Target, 8-oxo-dGTP diphosphatase from Bacteroidota: MIKVTCAVIIKNGLILAVQRNATQSNPLKWEFPGGKIENGESETDCLLREIQEELEIKVKLDQRLTPVQCNYERNPIELIPYLVTHLSGAIQLQEHIDFKWLLPEELESMDWADADLPVVQEVLNLTSENLIERRV

Starting minibinder: NDDDEAARAAFREFKRAFRAVAREARRRIARGEDSYEISKEFREQALALSLELRKVLPDNPEGDRIQRLMEREWRRAMREMRRVRLRVERRRAQ

This is the structural model for those sequences.
Amino acid sequence: MIKVTCAVIIKNGLILAVQRNATQSNPLKWEFPGGKIENGESETDCLLREIQEELEIKVKLDQRLTPVQCNYERNPIELIPYLVTHLSGAIQLQEHIDFKWLLPEELESMDWADADLPVVQEVLNLTSENLIERRV
Amino acid sequence: NDDDEAARAAFREFKRAFRAVAREARRRIARGEDSYEISKEFREQALALSLELRKVLPDNPEGDRIQRLMEREWRRAMREMRRVRLRVERRRAQ
């Protein structure tokens, strides 16, 4: 099973989504940035490497989220998401054709790749839990 | 077959145009022009070229092969543009 990391990057309450380019499979779908874990590489090293390679920004890892088992390009994968905070740098796209900083309520409006949908739902649930906690 | 040959011909035209756009982007970056704006312009041009090629890609192994070649061209262009940008940045930092 191929293991892939992805980053839910938070900046000032906004969540980063990136758009796949037209040369890739699942062209123009939106996703959380990340990539395949390489030999001898930990999950967190992979995440930081991929974020630097794809976006040229620095982040702080905050929380490992729930892994998703799914099929990607007809291969079984395990998608391992992390919640991370943007620390520095302006985004320089290397792989993707566009990016957007989204409010939590905007997440569901994006045309997400299928594999990313459970991650989107987990993020929405986390924001909802915070609101529920404050009511009581 | 005829669909495969049409796709291969279209890919050759794509490759020539794509590489020309990438070369111009690199030249502008090397001259010290705004690399962020140049990269954005390149991505828009590359998207247009890629979408035109995708219109003629057959849904078969040859189409899949050409898609992988398209992806390789993108990665090469982006790596080369980044290398030039970093070289210019190092010169300015002295």

All structures and binding outcomes here are a computer model's predictions, not measurements.

The first design made the substitution R43Y in the binder's second helix. R43 had rested against the target's L93 and I97 and hydrogen-bonded to the backbone of I97. By the model, the variant was far less likely to bind, and it could not be placed reliably on the target. Tyrosine offers a hydrophobic surface, but its rigid ring probably could not reproduce arginine's combination of packing and backbone bonding.

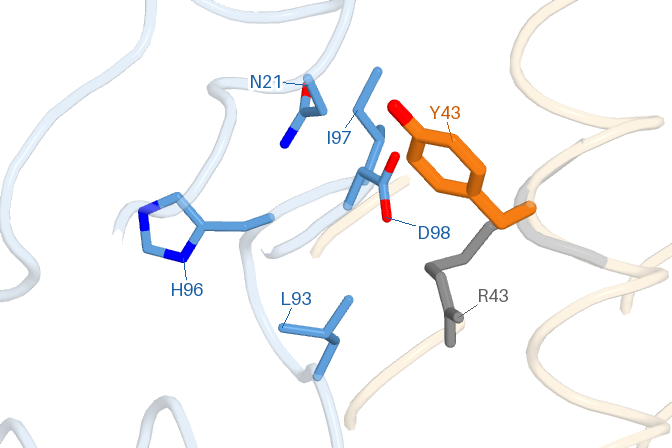
R43Y laid onto the earlier pose, with the old side chain gray, the new one orange and target residues, including L93, H96 and I97, blue. Dashes in these pictures mark polar contacts in a single prediction; the text follows the consensus of the predictions, so the two can differ.

The second design, again built on the starting sequence, combined R54Q and R82I. In helix 2, R54 had bonded to the target's A22 backbone and lain against P27, while R82 in helix 3 had formed a salt bridge with the target's E56. The model judged binding much less likely and gave no dependable arrangement for the complex. Glutamine is shorter than arginine and isoleucine cannot pair with a carboxylate, so either substitution could have been responsible.

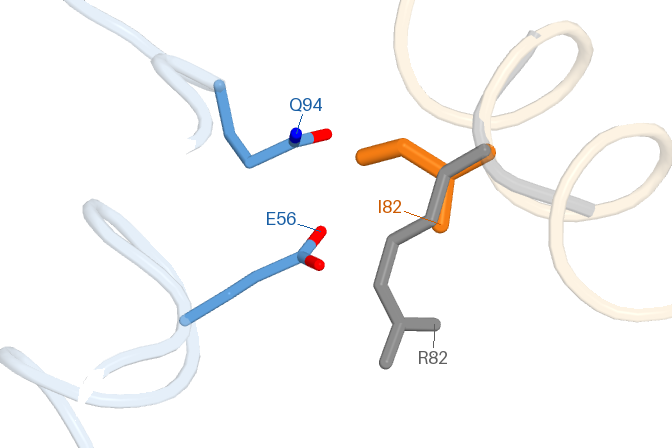
R82I laid onto the earlier pose, near target residues E56 and Q94.

R54M was then paired with R85Y. These replaced the arginine that met the target's A22 and P27 and another, in helix 3, that shared the target's E56 with R82. The predicted likelihood of binding fell steeply, and the binder's position was uncertain. Methionine has no side-chain hydrogen-bond donor and tyrosine has no positive charge, so polar anchors may have been lost at both sites.

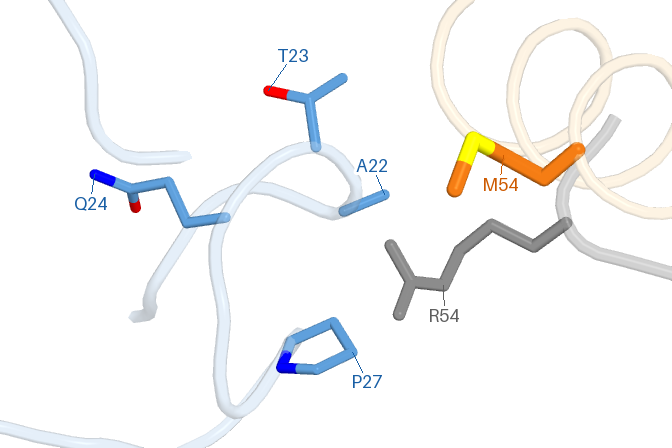
R54M beside target residues A22, T23, Q24 and P27.

The next design carried E71Y and W74T, both in helix 3. E71 had touched the target's T23 and Q24, close to the like charge of E95. W74 had lain across the target's N21, T23, E95 and I97, with a hydrogen bond to the E95 backbone. This pair was much less likely to bind in the model, which found no convincing placement for it. Losing the broad indole ring was a plausible cause, although E71Y could also have contributed.

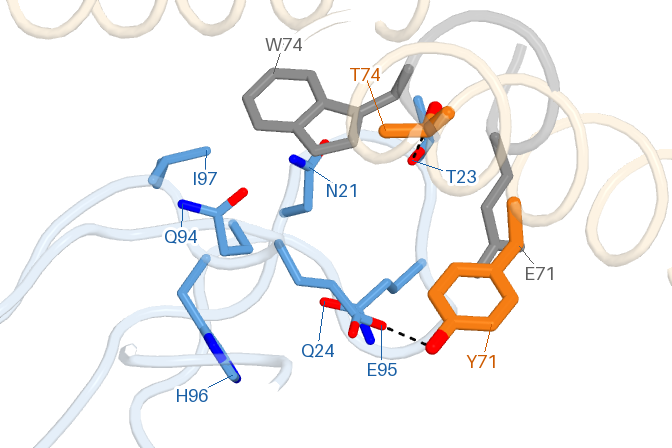
W74T and E71Y among target residues N21, T23, Q24, E95 and I97.

W74S changed only that tryptophan, which had spanned the target's loops around T23 and E95. Predicted binding became far less likely, with no trustworthy structure for the complex. Serine is too small to fill the same space, which suggested that W74 was a central anchor and that its loss could have been enough to explain the previous result.

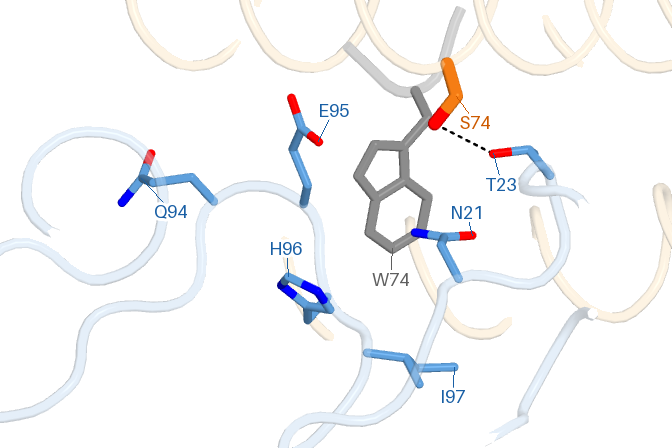
W74S with target residues N21, T23, E95 and I97.

E71W replaced the binder glutamate that had sat against the target's T23 and Q24, near E95. The model rated this design more likely to bind, and it became the parent sequence. W71 kept the contacts with T23 and Q24 and also packed against N21 and E95. The gain probably came from covering more of the target while removing a repulsion between neighboring carboxylates.

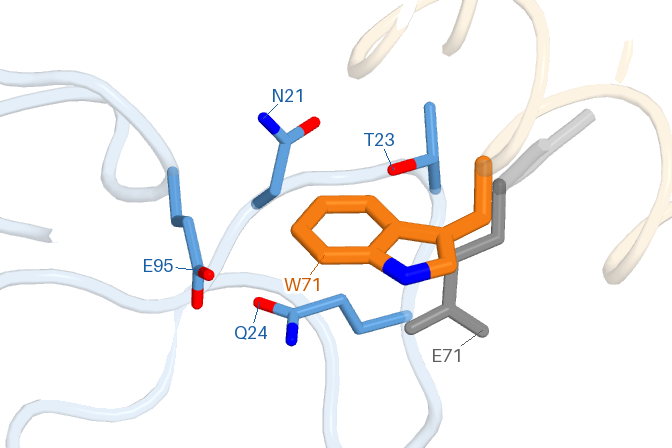
E71W beside target residues N21, T23, Q24 and E95.

W71I next exchanged that tryptophan, with its contacts to the target's N21, T23, Q24 and E95, for a branched aliphatic residue. The design was predicted to be less likely to bind than the parent sequence. I71 reached only T23. Elsewhere, the binder's Q67 gained a hydrogen bond to the T23 backbone, while W74 gained packing on T23 but lost a bond it had made in the parent sequence to the target's Q94 backbone. Isoleucine was apparently too short to reach across to E95.

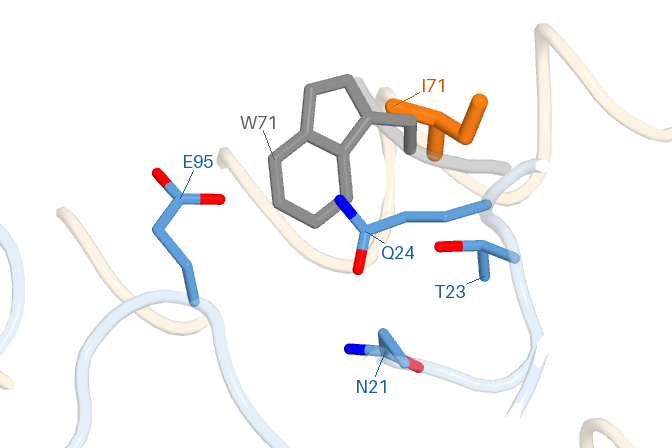
W71I with target residues N21, T23, Q24 and E95.

Another design combined L47M and W71L. L47, in helix 2, had leaned on the target's I97, and W71 had covered the patch formed by N21, T23, Q24 and E95. Binding was less likely by the model, so the parent sequence stayed. M47 contacted the target's L28 instead of I97, and L71 only grazed the tryptophan's partners. The binder's L51, R54 and W74 picked up contacts with A22, Q24 and T23, respectively. The shortfall resembled that of isoleucine at 71, though L47M may have played a part.

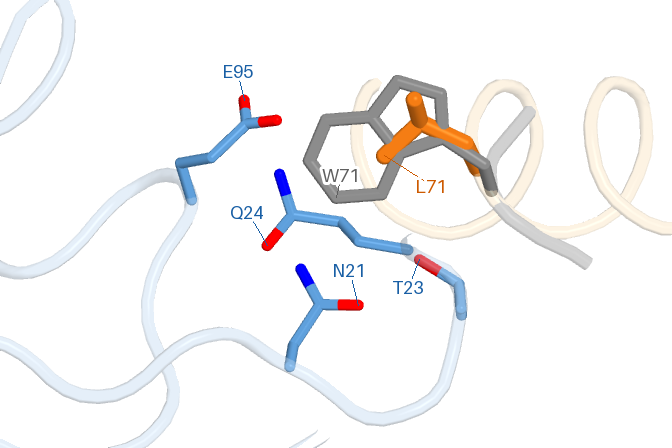
W71L near target residues N21, T23, Q24 and E95.

D59W and W71R were tried together. D59 lay in a binder loop without any persistent target contact, whereas W71 packed on the target patch that included T23 and E95. The model found the pair more likely to bind, and both substitutions entered the parent sequence. R71 lay against T23 and formed a salt bridge with E95, while W59 stayed clear of the interface. As with W71I, the binder's Q67 bonded to the T23 backbone, and W74 gained packing on T23 and lost its bond to Q94. A long, positive side chain beside E95 was an appealing explanation, but neither substitution was tested alone.

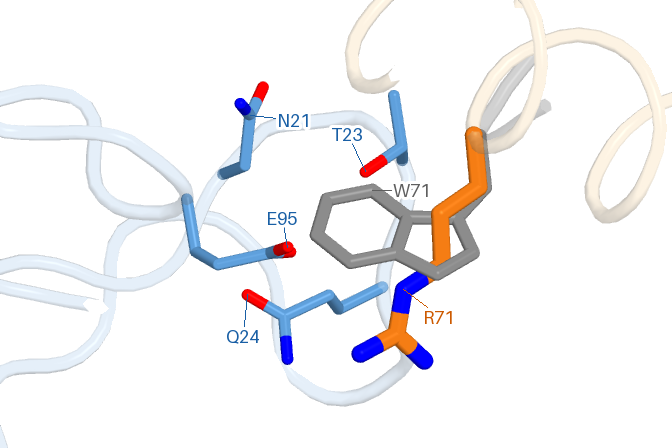
W71R beside target residues N21, T23, Q24 and E95.

The following design contained R43E and R82K. R43 had held the target's L93 and I97, including the backbone hydrogen bond, and R82 had paired with the target's E56. The computed prospect of binding dropped sharply, and the design was set aside. The binder shifted on the target, leaving E43 with only packing on I97 and K82 bonded to Q92 instead of E56. L47 moved from the target's I97 to P27, R54 traded A22 and P27 for the T23 backbone, and S50 took up a bond to A22. Glutamate cannot donate arginine's hydrogen bond, which may have let helix 2 slip.

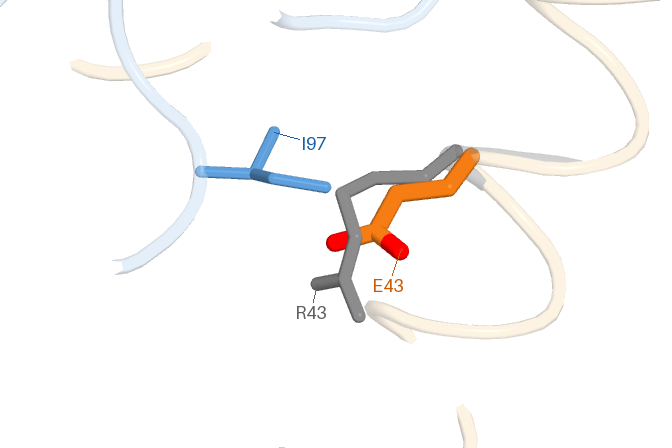
R43E at the target's I97, with the old binder laid onto the new pose.

R43K on its own kept the positive charge of the residue that had packed on the target's L93 and I97 and bonded to the I97 backbone. It was far less likely to bind than the parent sequence, according to the model. K43 touched I97 but lost L93 and the hydrogen bond, and the binder shifted much as before, with L47 leaving I97 and R54 moving to T23. Charge alone was evidently insufficient. The site seemed to need the reach and flat, hydrogen-bonding guanidinium group of arginine.

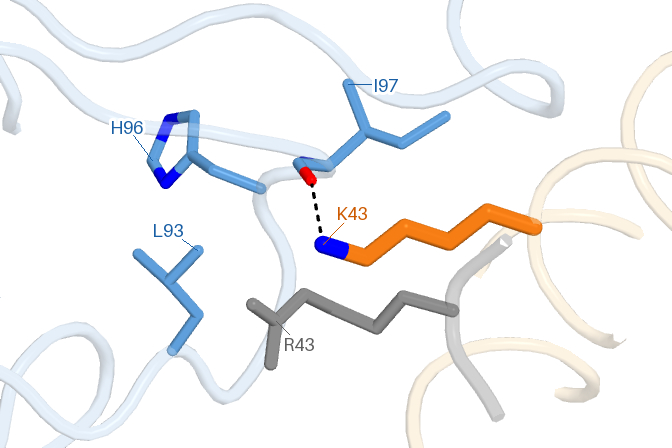
R43K with target residues L93, H96 and I97.

R43L was combined with M70H. Besides the arginine at the target's L93 and I97, this replaced a helix 3 methionine that had rested on the target's T23. Here the model made binding much less likely and could not settle on a position for the binder. Leucine's inability to bond to the I97 backbone fitted the other results at 43, so little could be concluded about histidine at 70.

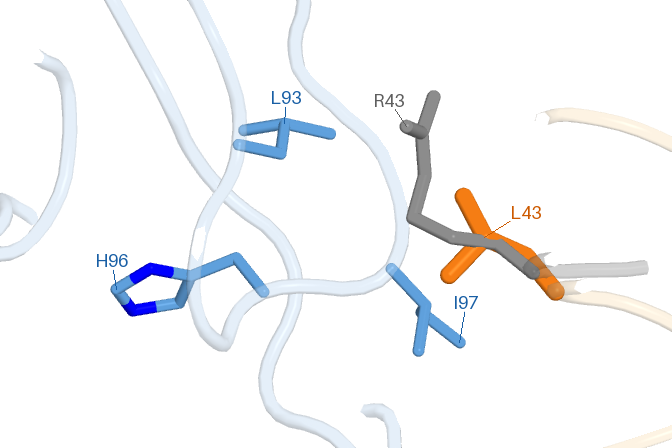
R43L near target residues L93, H96 and I97.

Q67Y altered a helix 3 glutamine that, in the parent sequence, packed on the target's T23 and bonded to its backbone. The modelled likelihood of binding was essentially unchanged, and the parent sequence was retained. Y67 merely brushed A22 and T23, while the binder's R54 gained packing on A22. The glutamine's hydrogen bond therefore appeared dispensable, or its loss was offset nearby.

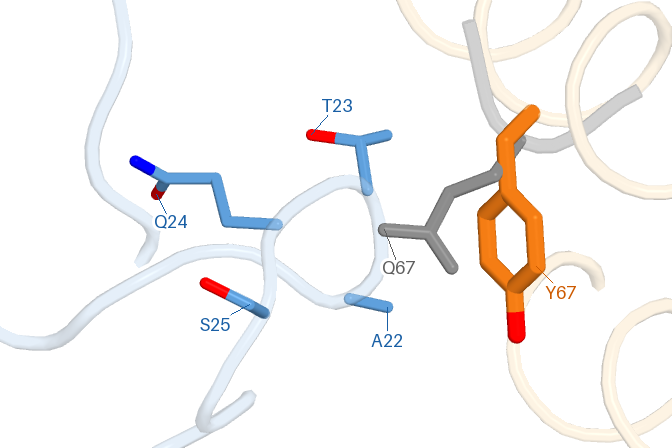
Q67Y beside target residues A22, T23, Q24 and S25.

R82H replaced one of the binder arginines paired with the target's E56. By the model, this left the binder far less likely to bind. H82 still touched E56 and hydrogen-bonded to it, but the salt bridge was gone. Histidine is shorter and mostly uncharged at neutral pH, so the position probably required a full positive charge within reach of the carboxylate.

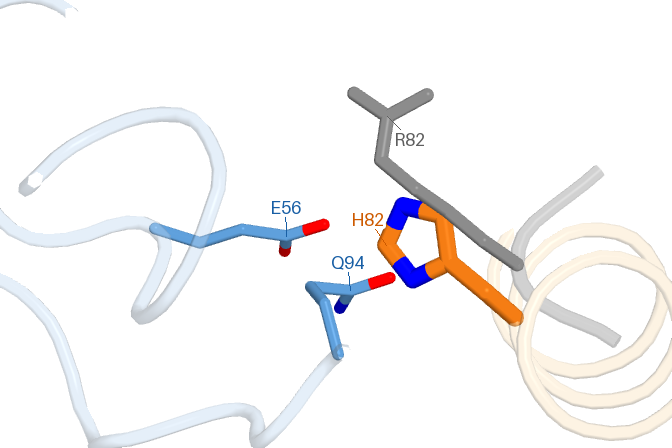
R82H with target residues E56 and Q94.

Q67D and R85S came next. Q67 had contacted the target's T23, and R85 had formed a salt bridge with E56 while lying against Q92. The result was much less likely to bind in the prediction, and its placement was unreliable. Serine could not maintain the bridge to E56, and aspartate added negative charge to a helix that faced acidic target residues. Since position 67 had accepted tyrosine, R85S was the more suspect, but their effects were not separated.

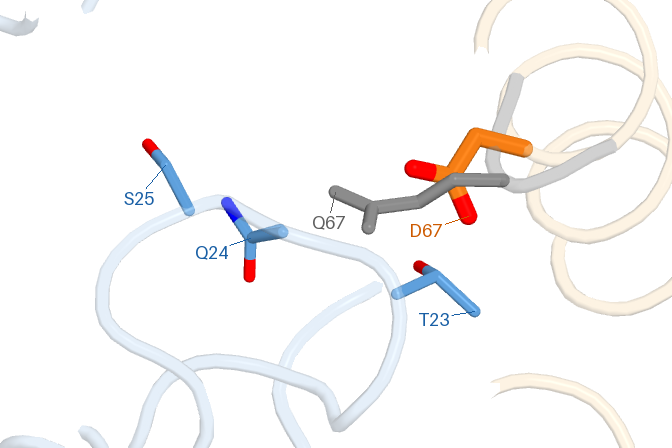
Q67D near target residues T23, Q24 and S25.

A further design joined E44K with M78L. E44, in helix 2, had no lasting contact with the target, and M78, in helix 3, had packed against the target's Q94. The model considered it about as likely to bind as the parent sequence, and neither substitution was kept. K44 remained out of contact and L78 preserved the packing on Q94, suggesting that either medium-sized hydrophobic residue could serve at 78.

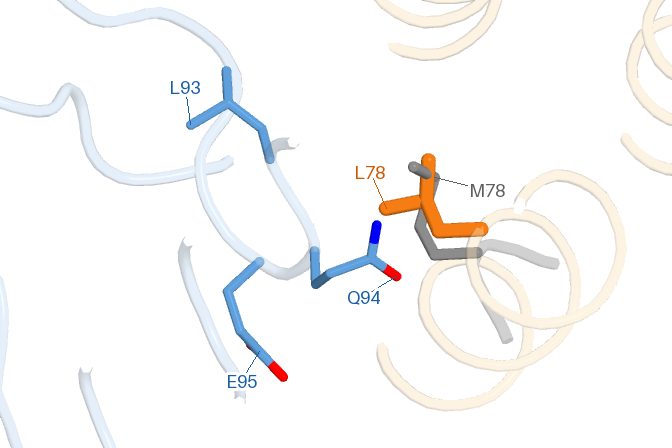
M78L beside target residues L93, Q94 and E95.

L47T was tested with R82K. In the parent sequence, L47 had contacted the target's L28 and I97, and R82 had made its salt bridge with E56. This design was more likely to bind by the model, and both substitutions were carried forward. K82 packed on E56 and kept the bridge, which suggested that R43E had driven the earlier setback involving R82K. T47 touched A22, L28 and I97 only lightly, while the binder's S50 and L51 gained packing on A22 and L28, respectively. R71 moved from T23 to Q24, Q67 lost its bond to T23, and R75 lost packing on E95. The smaller threonine may have let helix 2 settle differently, but these mixed changes did not clearly explain the gain or assign it to either substitution.

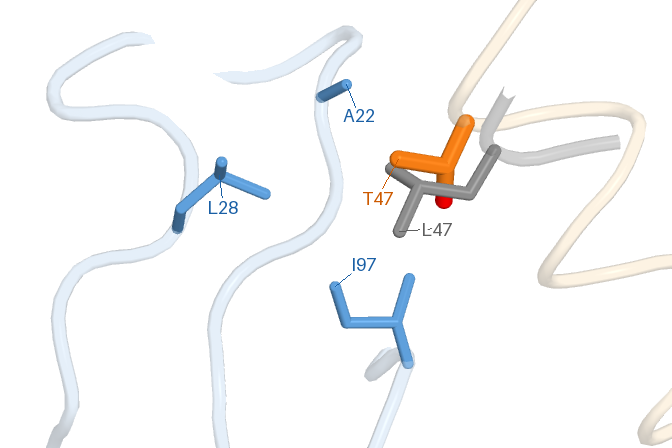
L47T with target residues A22, L28 and I97.

That last design was the best overall. It differed from the start by L47T, D59W, E71R and R82K, had a confidently modelled interface, and was predicted to be far more likely to bind.

Final minibinder: NDDDEAARAAFREFKRAFRAVAREARRRIARGEDSYEISKEFREQATALSLELRKVLPWNPEGDRIQRLMRREWRRAMREMKRVRLRVERRRAQ

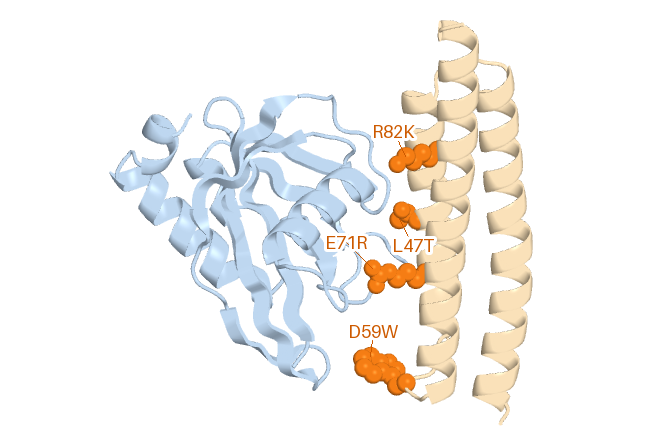
The final complex, with the target pale blue, the binder pale orange and the side chains that differ from the start shown as orange spheres.

The predictions favored a binder anchored by R43, against the target's L93 and I97 and bonded to the I97 backbone, and by W74, spread across the target's N21, T23, E95 and I97. Every replacement tried at either position came with a large predicted loss, even lysine at 43. R54, which met the target's A22, Q24 and P27, and R85, which paired with E56, also looked worth keeping, although they were only changed alongside other residues.

Around those anchors, the model preferred long, positive side chains facing the target's acidic residues: arginine or lysine at 82 for E56, and arginine at 71 for E95, which the untested R75 also engaged. Tryptophan offered an alternative at 71 through broad packing. There appeared to be more freedom at 47, 67 and 78, where designs containing threonine, tyrosine and leucine, respectively, held up. The predictions argued against shrinking W74, replacing R43, putting glutamate or a shorter aliphatic residue at 71, and giving up a salt bridge to the target's E56.